The target was nuclear transport factor 2 from Schistosomatidae: MSNYMLYPENYHELGASFVTQYYHFMQVDRNSVDTFYHPQARMTYEGQEIVGKDKIAEKFRSLPANTIQIVTTSVDVHPCENSILILVRGQLKCDEDPILPFCEMFFLRKFGNCFLISDSMFRLSLHNF

The starting binder was this nanobody, numbered sequentially along its chain: QVQLVESGGGVVQAGGSLRLSCAASGSISGDSELAWYRQAPGNVRRLVAAIKYKKEKPNYEDSVRGRFTISRDNAENTVSLQMNSLKPEDTAIYYCNVITPRPLQEDGVPSWGQGTQVTVSS

All the structures and binding effects here were computed, and it would take experiments to confirm them.

## Trial 1: Positions 104 and 110

The first mutations were Leu104→Phe and Pro110→Gly, in the binder's CDR3 loop. Leu104 rested against target Leu14 and shared a backbone hydrogen bond with target Phe115, while Pro110 grazed target Ser17.

Compared with the starting design, the predicted binding outcome was a loss, so the start remained the running best. Phenylalanine reached further, to target Ser17, Phe18 and Gln21, but the loop lost hydrogen bonds to target Thr35 and Asn10. Extra bulk or glycine's flexibility may have unsettled it.

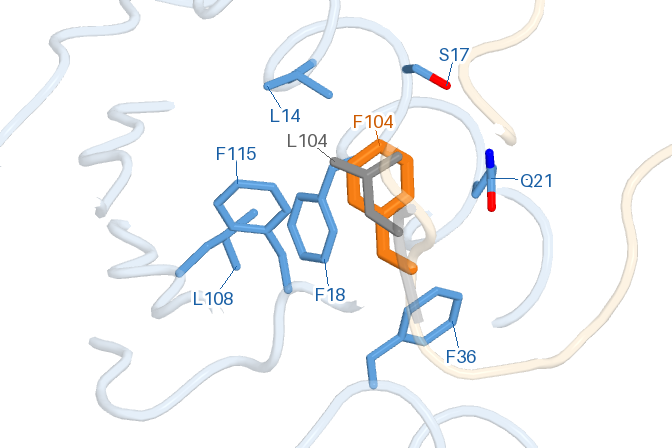
Leu104→Phe, with the old side chain gray, the new one orange, and target residues including Leu14, Phe18 and Phe115 blue. Throughout, dashed lines are the polar contacts of just the one model drawn; the discussion ignores those that don't recur across predictions.

## Trial 2: Positions 99 and 105

Next came Ile99→Val and Gln105→Arg. Ile99 lay against the target's helical residues Gln21, His24 and Phe25, and Gln105 against target Cys114.

This binder was predicted to outbind the running best, and replaced it. Valine kept the same partners, arginine made only glancing contact, and binder Thr100 gained a backbone hydrogen bond to target Gln21. Perhaps the shorter valine let the loop settle closer, though either mutation could have been responsible.

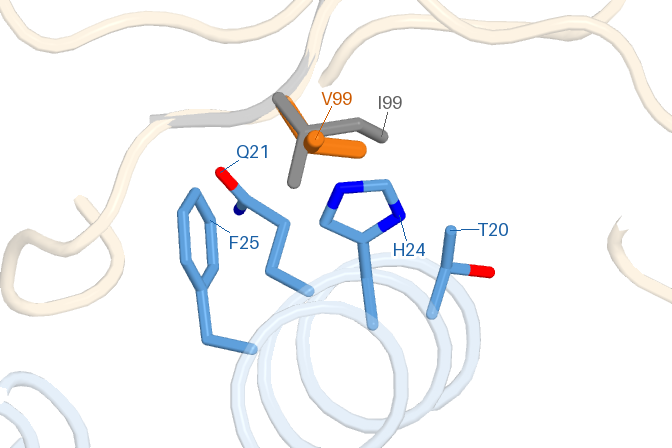
Ile99→Val beside target Thr20, Gln21, His24 and Phe25.

## Trial 3: Positions 50 and 59

Over in CDR2, the mutations were Ala50→Val and Asn59→Asp. Ala50 brushed target His24, and Asn59 leaned on target Val28.

I called this pair a heavy loser for predicted binding, and it was dropped. Valine pressed against target His24, but aspartate left Val28, and the binder lost its salt bridge to target Asp29 and a hydrogen bond to target Gln69. A charge probably suited hydrophobic Val28 poorly.

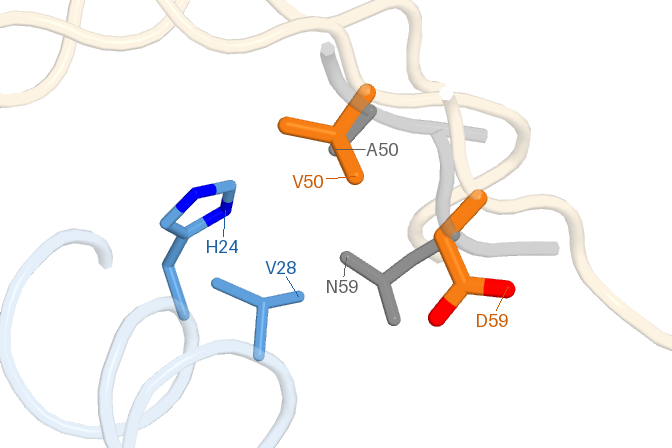
Ala50→Val and Asn59→Asp with target His24 and Val28.

## Trial 4: Positions 100 and 101

Back in CDR3 came Thr100→Tyr and Pro101→Tyr. The old residues' backbones hydrogen-bonded to target Gln21 and Thr35 respectively, and the proline sat against target Phe25.

With both tyrosines on board, the binder's predicted affinity fell, so neither stayed. Tyr100 kept its bond, while Tyr101 spread across target Phe25, Asp29 and Ser32 but lost the bond to Thr35. Proline restricts the backbone, which may have helped shape this loop.

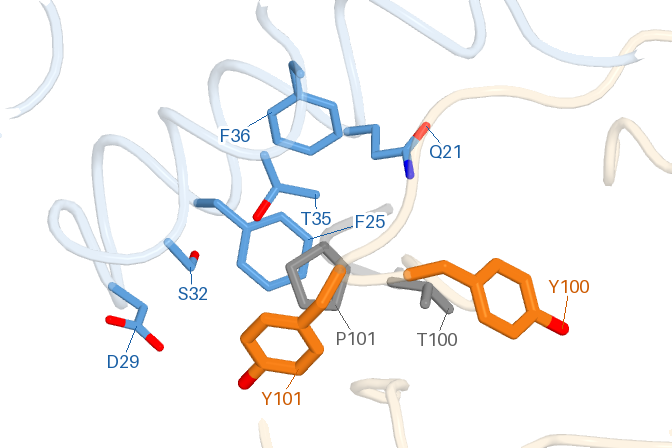
Thr100→Tyr and Pro101→Tyr near target Gln21, Phe25, Asp29 and Thr35.

## Trial 5: Positions 101 and 104

This trial combined Pro101→His with Leu104→Phe. Pro101 engaged target Phe25 and Thr35, and Leu104 nestled against target Leu14 and Phe115.

What the pair did to modelled binding was weaken it sharply, and it was discarded. Histidine kept proline's contacts and phenylalanine again touched more of the target, yet binder Thr100 lost its bond to target Gln21. The larger side chains may have gained contact at the expense of the loop's fit.

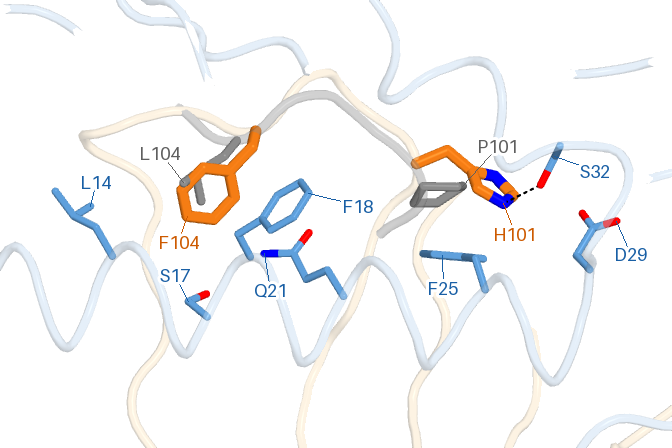
Pro101→His and Leu104→Phe with target Leu14, Phe18, Phe25 and Ser32.

## Trial 6: Positions 101 and 103

Here two prolines changed, through Pro101→Arg and Pro103→Leu. The first met target Phe25 and Thr35, and the second lay on Cys114 and Leu116 in a target strand.

Introducing these mutations greatly lowered predicted affinity, and the running best stood. Arginine formed a salt bridge with target Asp29 and leucine kept the strand contacts, but backbone hydrogen bonds to target Gln21, Thr35 and Asn113 disappeared. Again, loop rigidity seemed to matter.

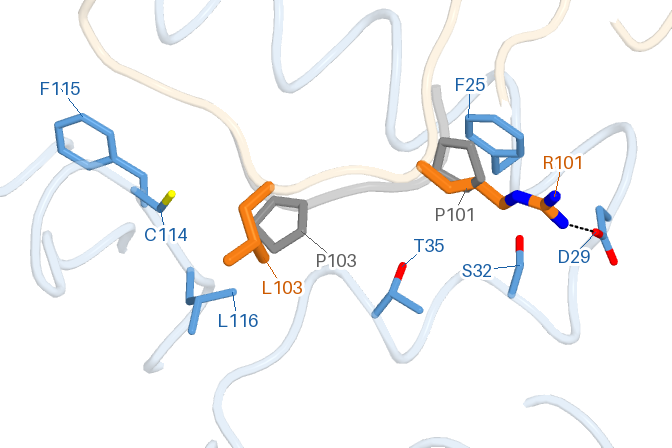
Pro101→Arg and Pro103→Leu near target Phe25, Asp29, Cys114 and Leu116.

## Trial 7: Positions 35 and 102

Ala35→Ser in CDR1 came with Arg102→Gly in CDR3. Ala35 only skimmed target His24, as Arg102 did target Thr35 and Phe36.

Against the running best, the computed outcome was a gain, and both were carried forward. Serine's contact stayed faint, but Gly102 took over the backbone bond to target Thr35 from Pro101. Glycine may have allowed a backbone shape that other residues find difficult, although it was not tested alone.

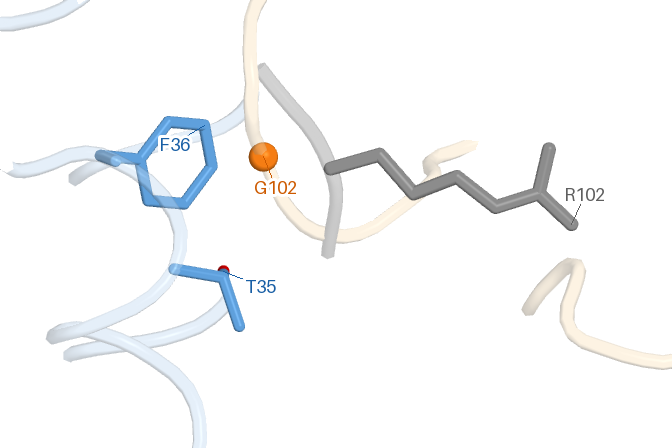
Arg102→Gly beside target Thr35 and Phe36.

## Trial 8: Positions 33 and 110

Then came Glu33→Ser and Pro110→Ala. Glu33, in CDR1, hydrogen-bonded to target His24 and touched target Phe25, with its negative charge near target Asp29. Pro110 hardly reached target Ser17.

The resulting binder outbound the running best in the predictions and took its place. Serine preserved the His24 and Phe25 contacts, and Ala110 made a backbone hydrogen bond to target Ser17. Relief of charge repulsion, the new bond, or both may have outweighed binder Thr100's lost bonds to target Gln21.

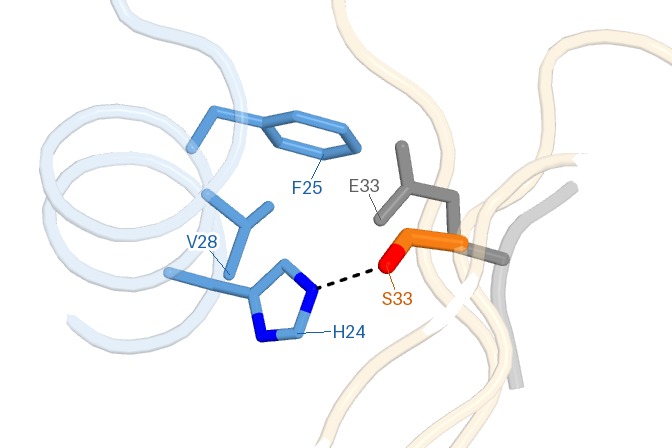
Glu33→Ser with target His24, Phe25 and Val28.

## Trial 9: Positions 34 and 109

The next pair was Leu34→Met and Val109→Leu. Leu34 had no lasting contact with the target, while Val109 rested on Glu13 and Leu14 of a target helix.

I called this one neutral for predicted binding, and it was not kept. Methionine stayed out of contact, and leucine added target Ser17. Binder Glu106 lost its backbone bond to target Asn113, so gains and losses may have cancelled.

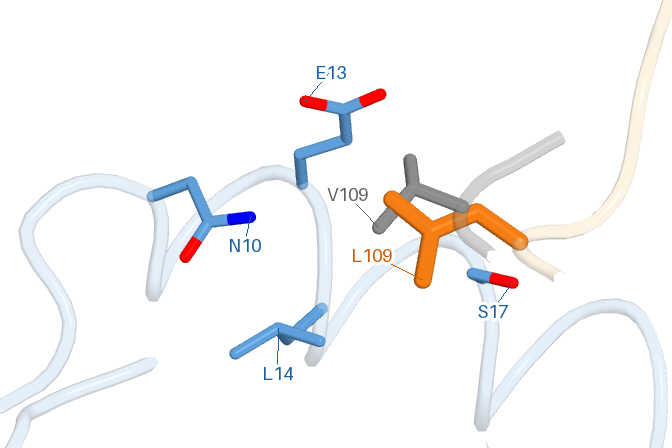
Val109→Leu near target Asn10, Glu13, Leu14 and Ser17.

## Trial 10: Positions 33 and 99

Ser33→Thr and Val99→Phe changed two residues that both touched target His24 and Phe25.

With these mutations, the binder's expected affinity held about steady, and the running best stayed. Threonine kept the hydrogen bond to target His24 but gave up its packing, while phenylalanine retained valine's partners and added target Thr20. Apparently position 99 had room for a ring, at least in this pairing.

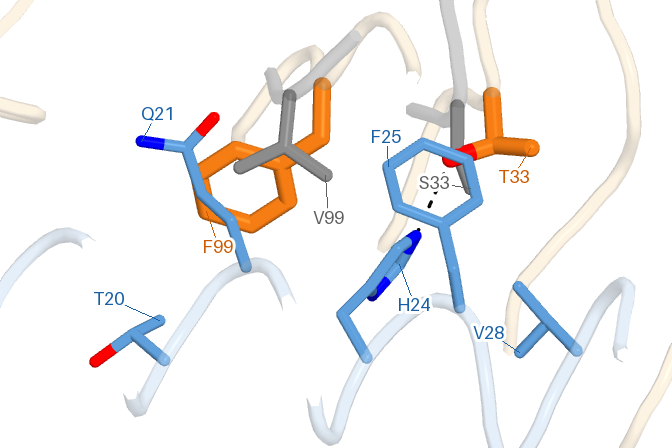
Ser33→Thr and Val99→Phe beside target Thr20, Gln21, His24 and Phe25.

## Trial 11: Positions 52, 54 and 100

Lys52→Arg and Lys54→Asn in CDR2 arrived with Thr100→Pro. Lys52 formed a salt bridge with target Asp29, Lys54 had no stable target partner, and Thr100 now just brushed target Gln21 and Phe25.

What this trio did to predicted binding was strengthen it, giving a new running best. Arginine kept the bridge, touched target Phe25 and hydrogen-bonded to target Ser32, while binder Lys55 also paired with Asp29. Pro100 settled on target Gln21, and Asn54 remained unengaged. Arginine's broad charged group and proline's stiffness were both plausible contributors.

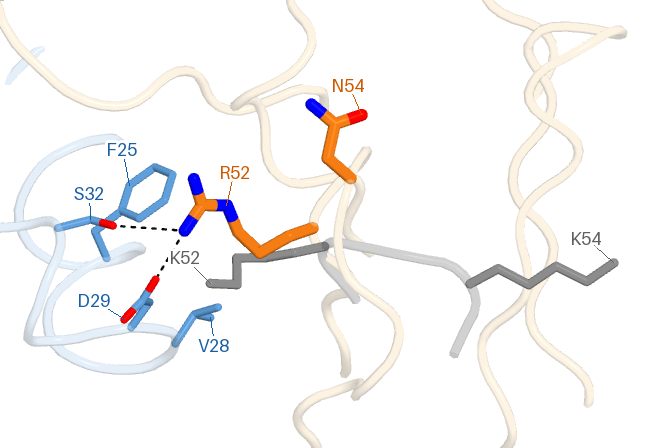
Lys52→Arg and Lys54→Asn with target Phe25, Val28, Asp29 and Ser32.

## Trial 12: Positions 31 and 102

Next were Asp31→Ala and Gly102→Leu. Asp31, in CDR1, grazed target Phe25, and Gly102 held the backbone bond to target Thr35.

Introducing the pair lowered computed affinity steeply, so it was set aside. Alanine made no steady contact. Leucine lay against target Phe25 and Phe36 but lost the Thr35 bond, and binder Arg52 lost its salt bridge. A side chain at 102 may have displaced its neighbours.

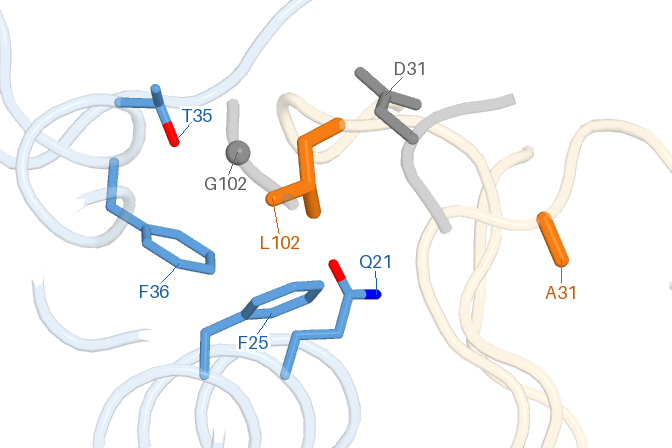
Asp31→Ala and Gly102→Leu near target Phe25, Thr35 and Phe36.

## Trial 13: Positions 31, 33 and 102

This trial made Asp31→Phe, Ser33→Met and Gly102→Ile. Asp31 lay at the edge of target Phe25, while Ser33 and Gly102 hydrogen-bonded to target His24 and Thr35 respectively.

Relative to the running best, the predicted outcome was a large loss, and nothing was retained. Phe31 found no steady partner. Methionine and isoleucine both pressed against the target, but both hydrogen bonds vanished, as did binder Lys55's salt bridge. Hydrophobic bulk seemed a poor substitute for those polar contacts.

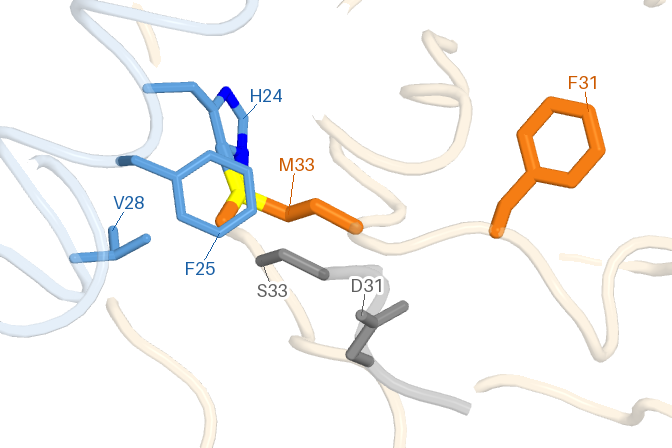
Asp31→Phe and Ser33→Met with target His24, Phe25 and Val28.

## Trial 14: Positions 99 and 105

Val99→Gln was paired with Arg105→Thr. Val99 sat on target Gln21, His24 and Phe25, whereas Arg105 skimmed target Leu14, Asn113 and Cys114.

This binder was predicted to underperform the running best and was dropped. Threonine was as loosely engaged as arginine. Glutamine hydrogen-bonded to the backbone of target Gln21 but left Phe25, suggesting that nonpolar contact with that ring was worth more.

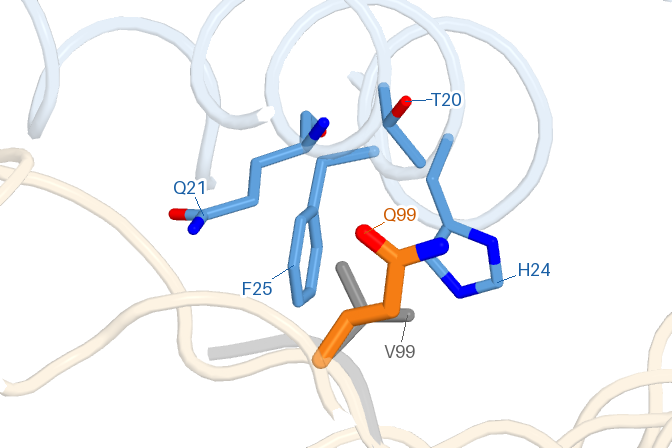
Val99→Gln beside target Thr20, Gln21, His24 and Phe25.

## Trial 15: Positions 102 and 103

Gly102→Gln and Pro103→Tyr altered neighbours in CDR3. The glycine bonded to target Thr35, and the proline covered target Cys114 and Leu116.

I called the pair a loser for modelled binding, and the running best remained. Tyrosine kept proline's partners, while glutamine touched target Phe36 and lost the Thr35 bond. That fitted the idea that this turn depended on glycine.

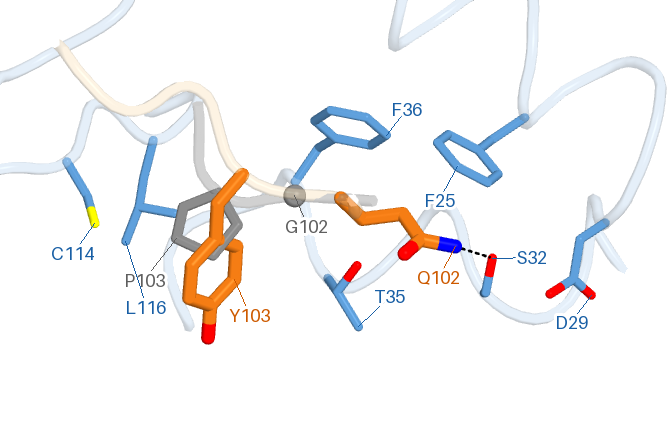
Gly102→Gln and Pro103→Tyr near target Thr35, Phe36, Cys114 and Leu116.

## Trial 16: Positions 35 and 99

Then came Ser35→Asn and Val99→Lys. Ser35 lightly touched target His24, and Val99 lay against that histidine and target Gln21 and Phe25.

When the binder carried both, its predicted affinity fell a long way, so neither was kept. Asparagine gained a hydrogen bond to target His24, but binder Tyr37 lost its packing there, and lysine lost target Phe25. Crowding around the histidine or a partly buried charge could have been responsible.

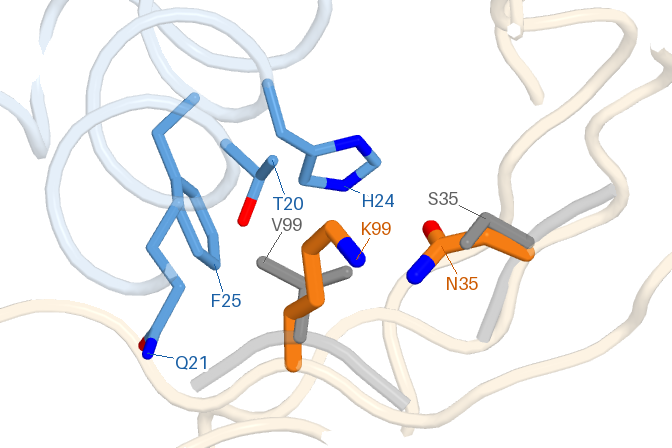
Ser35→Asn and Val99→Lys with target Thr20, Gln21, His24 and Phe25.

## Trial 17: Positions 35, 104 and 105

Here the mutations were Ser35→Tyr, Leu104→Tyr and Arg105→Thr. Ser35 and Arg105 had only faint contacts, while Leu104 was tucked among target Leu14, Ser17, Phe18 and Phe115.

Introducing all three lowered predicted affinity severely, and they were discarded. The variant could not be placed reliably on the target, so no contacts could explain the result. The tyrosines may simply have been too large.

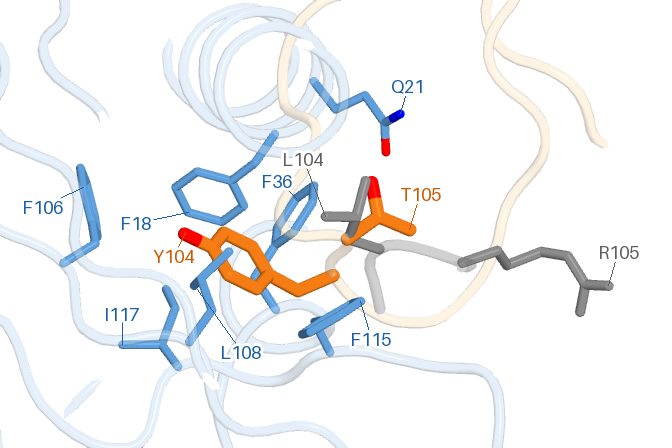
Leu104→Tyr and Arg105→Thr, laid onto the earlier design's pose, near target Phe18, Phe36, Leu108 and Phe115.

## Trial 18: Positions 31, 99 and 103

This trial combined Asp31→Glu, Val99→Leu and Pro103→Ile. Asp31 brushed target Phe25, Val99 met target Gln21, His24 and Phe25, and Pro103 lay on target Cys114 and Leu116.

What they did to computed binding was weaken it, leaving the running best in place. Glutamate had no stable contact and isoleucine kept proline's partners, but leucine traded target Gln21 and Phe25 for Thr20. Shape may have mattered at 99 as well as hydrophobicity.

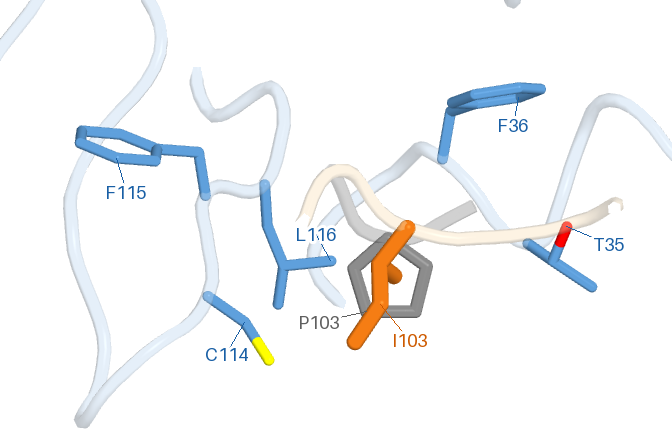
Pro103→Ile beside target Thr35, Phe36, Cys114 and Leu116.

## The overall best and its lessons

The best design came from trial 11: QVQLVESGGGVVQAGGSLRLSCAASGSISGDSSLSWYRQAPGNVRRLVAAIRYNKEKPNYEDSVRGRFTISRDNAENTVSLQMNSLKPEDTAIYYCNVVPPGPLREDGVASWGQGTQVTVSS

It carried Glu33→Ser, Ala35→Ser, Lys52→Arg, Lys54→Asn, Ile99→Val, Thr100→Pro, Arg102→Gly, Gln105→Arg and Pro110→Ala. It was predicted to bind far better than the start, through a confidently modelled interface.

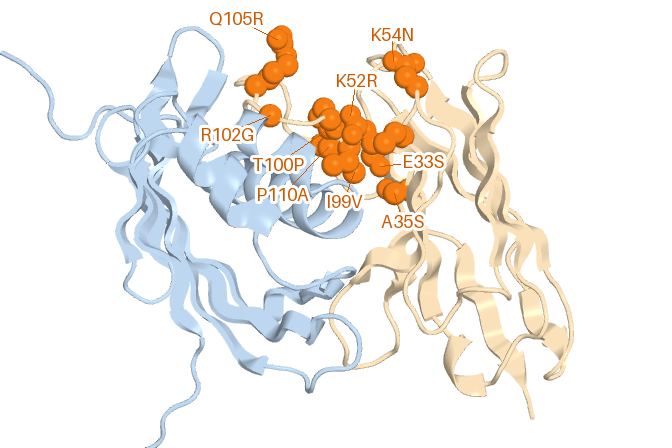
The final complex, with the target pale blue, the binder pale orange, and side chains that differ from the start as orange spheres.

So what did this target want? Mutations always came in groups, so each preference is an inference. In CDR3, the predictions favored a nonpolar residue at 99 that reached target Phe25, followed by Pro100, Pro101, Gly102 and Pro103, with the glycine bonding to target Thr35. Binder Leu104 fitted among target Leu14, Phe18 and Phe115, Glu106 paired with target Lys110, and Val109 and Ala110 lay along the target helix.

Elsewhere, they favored a small, uncharged hydrogen-bonding residue at 33 facing target His24, a small residue at 35, and positive charges at 52 and 55 facing target Asp29. The binder's framework added support, including Tyr37 on target His24.

They argued against replacing Pro101, Gly102 or Pro103, against aromatic rings at 104 or bulk at 35, and against polar or charged residues at 99. Larger side chains often touched more of this target, but the predictions generally favored preserving the loop's shape and hydrogen bonds.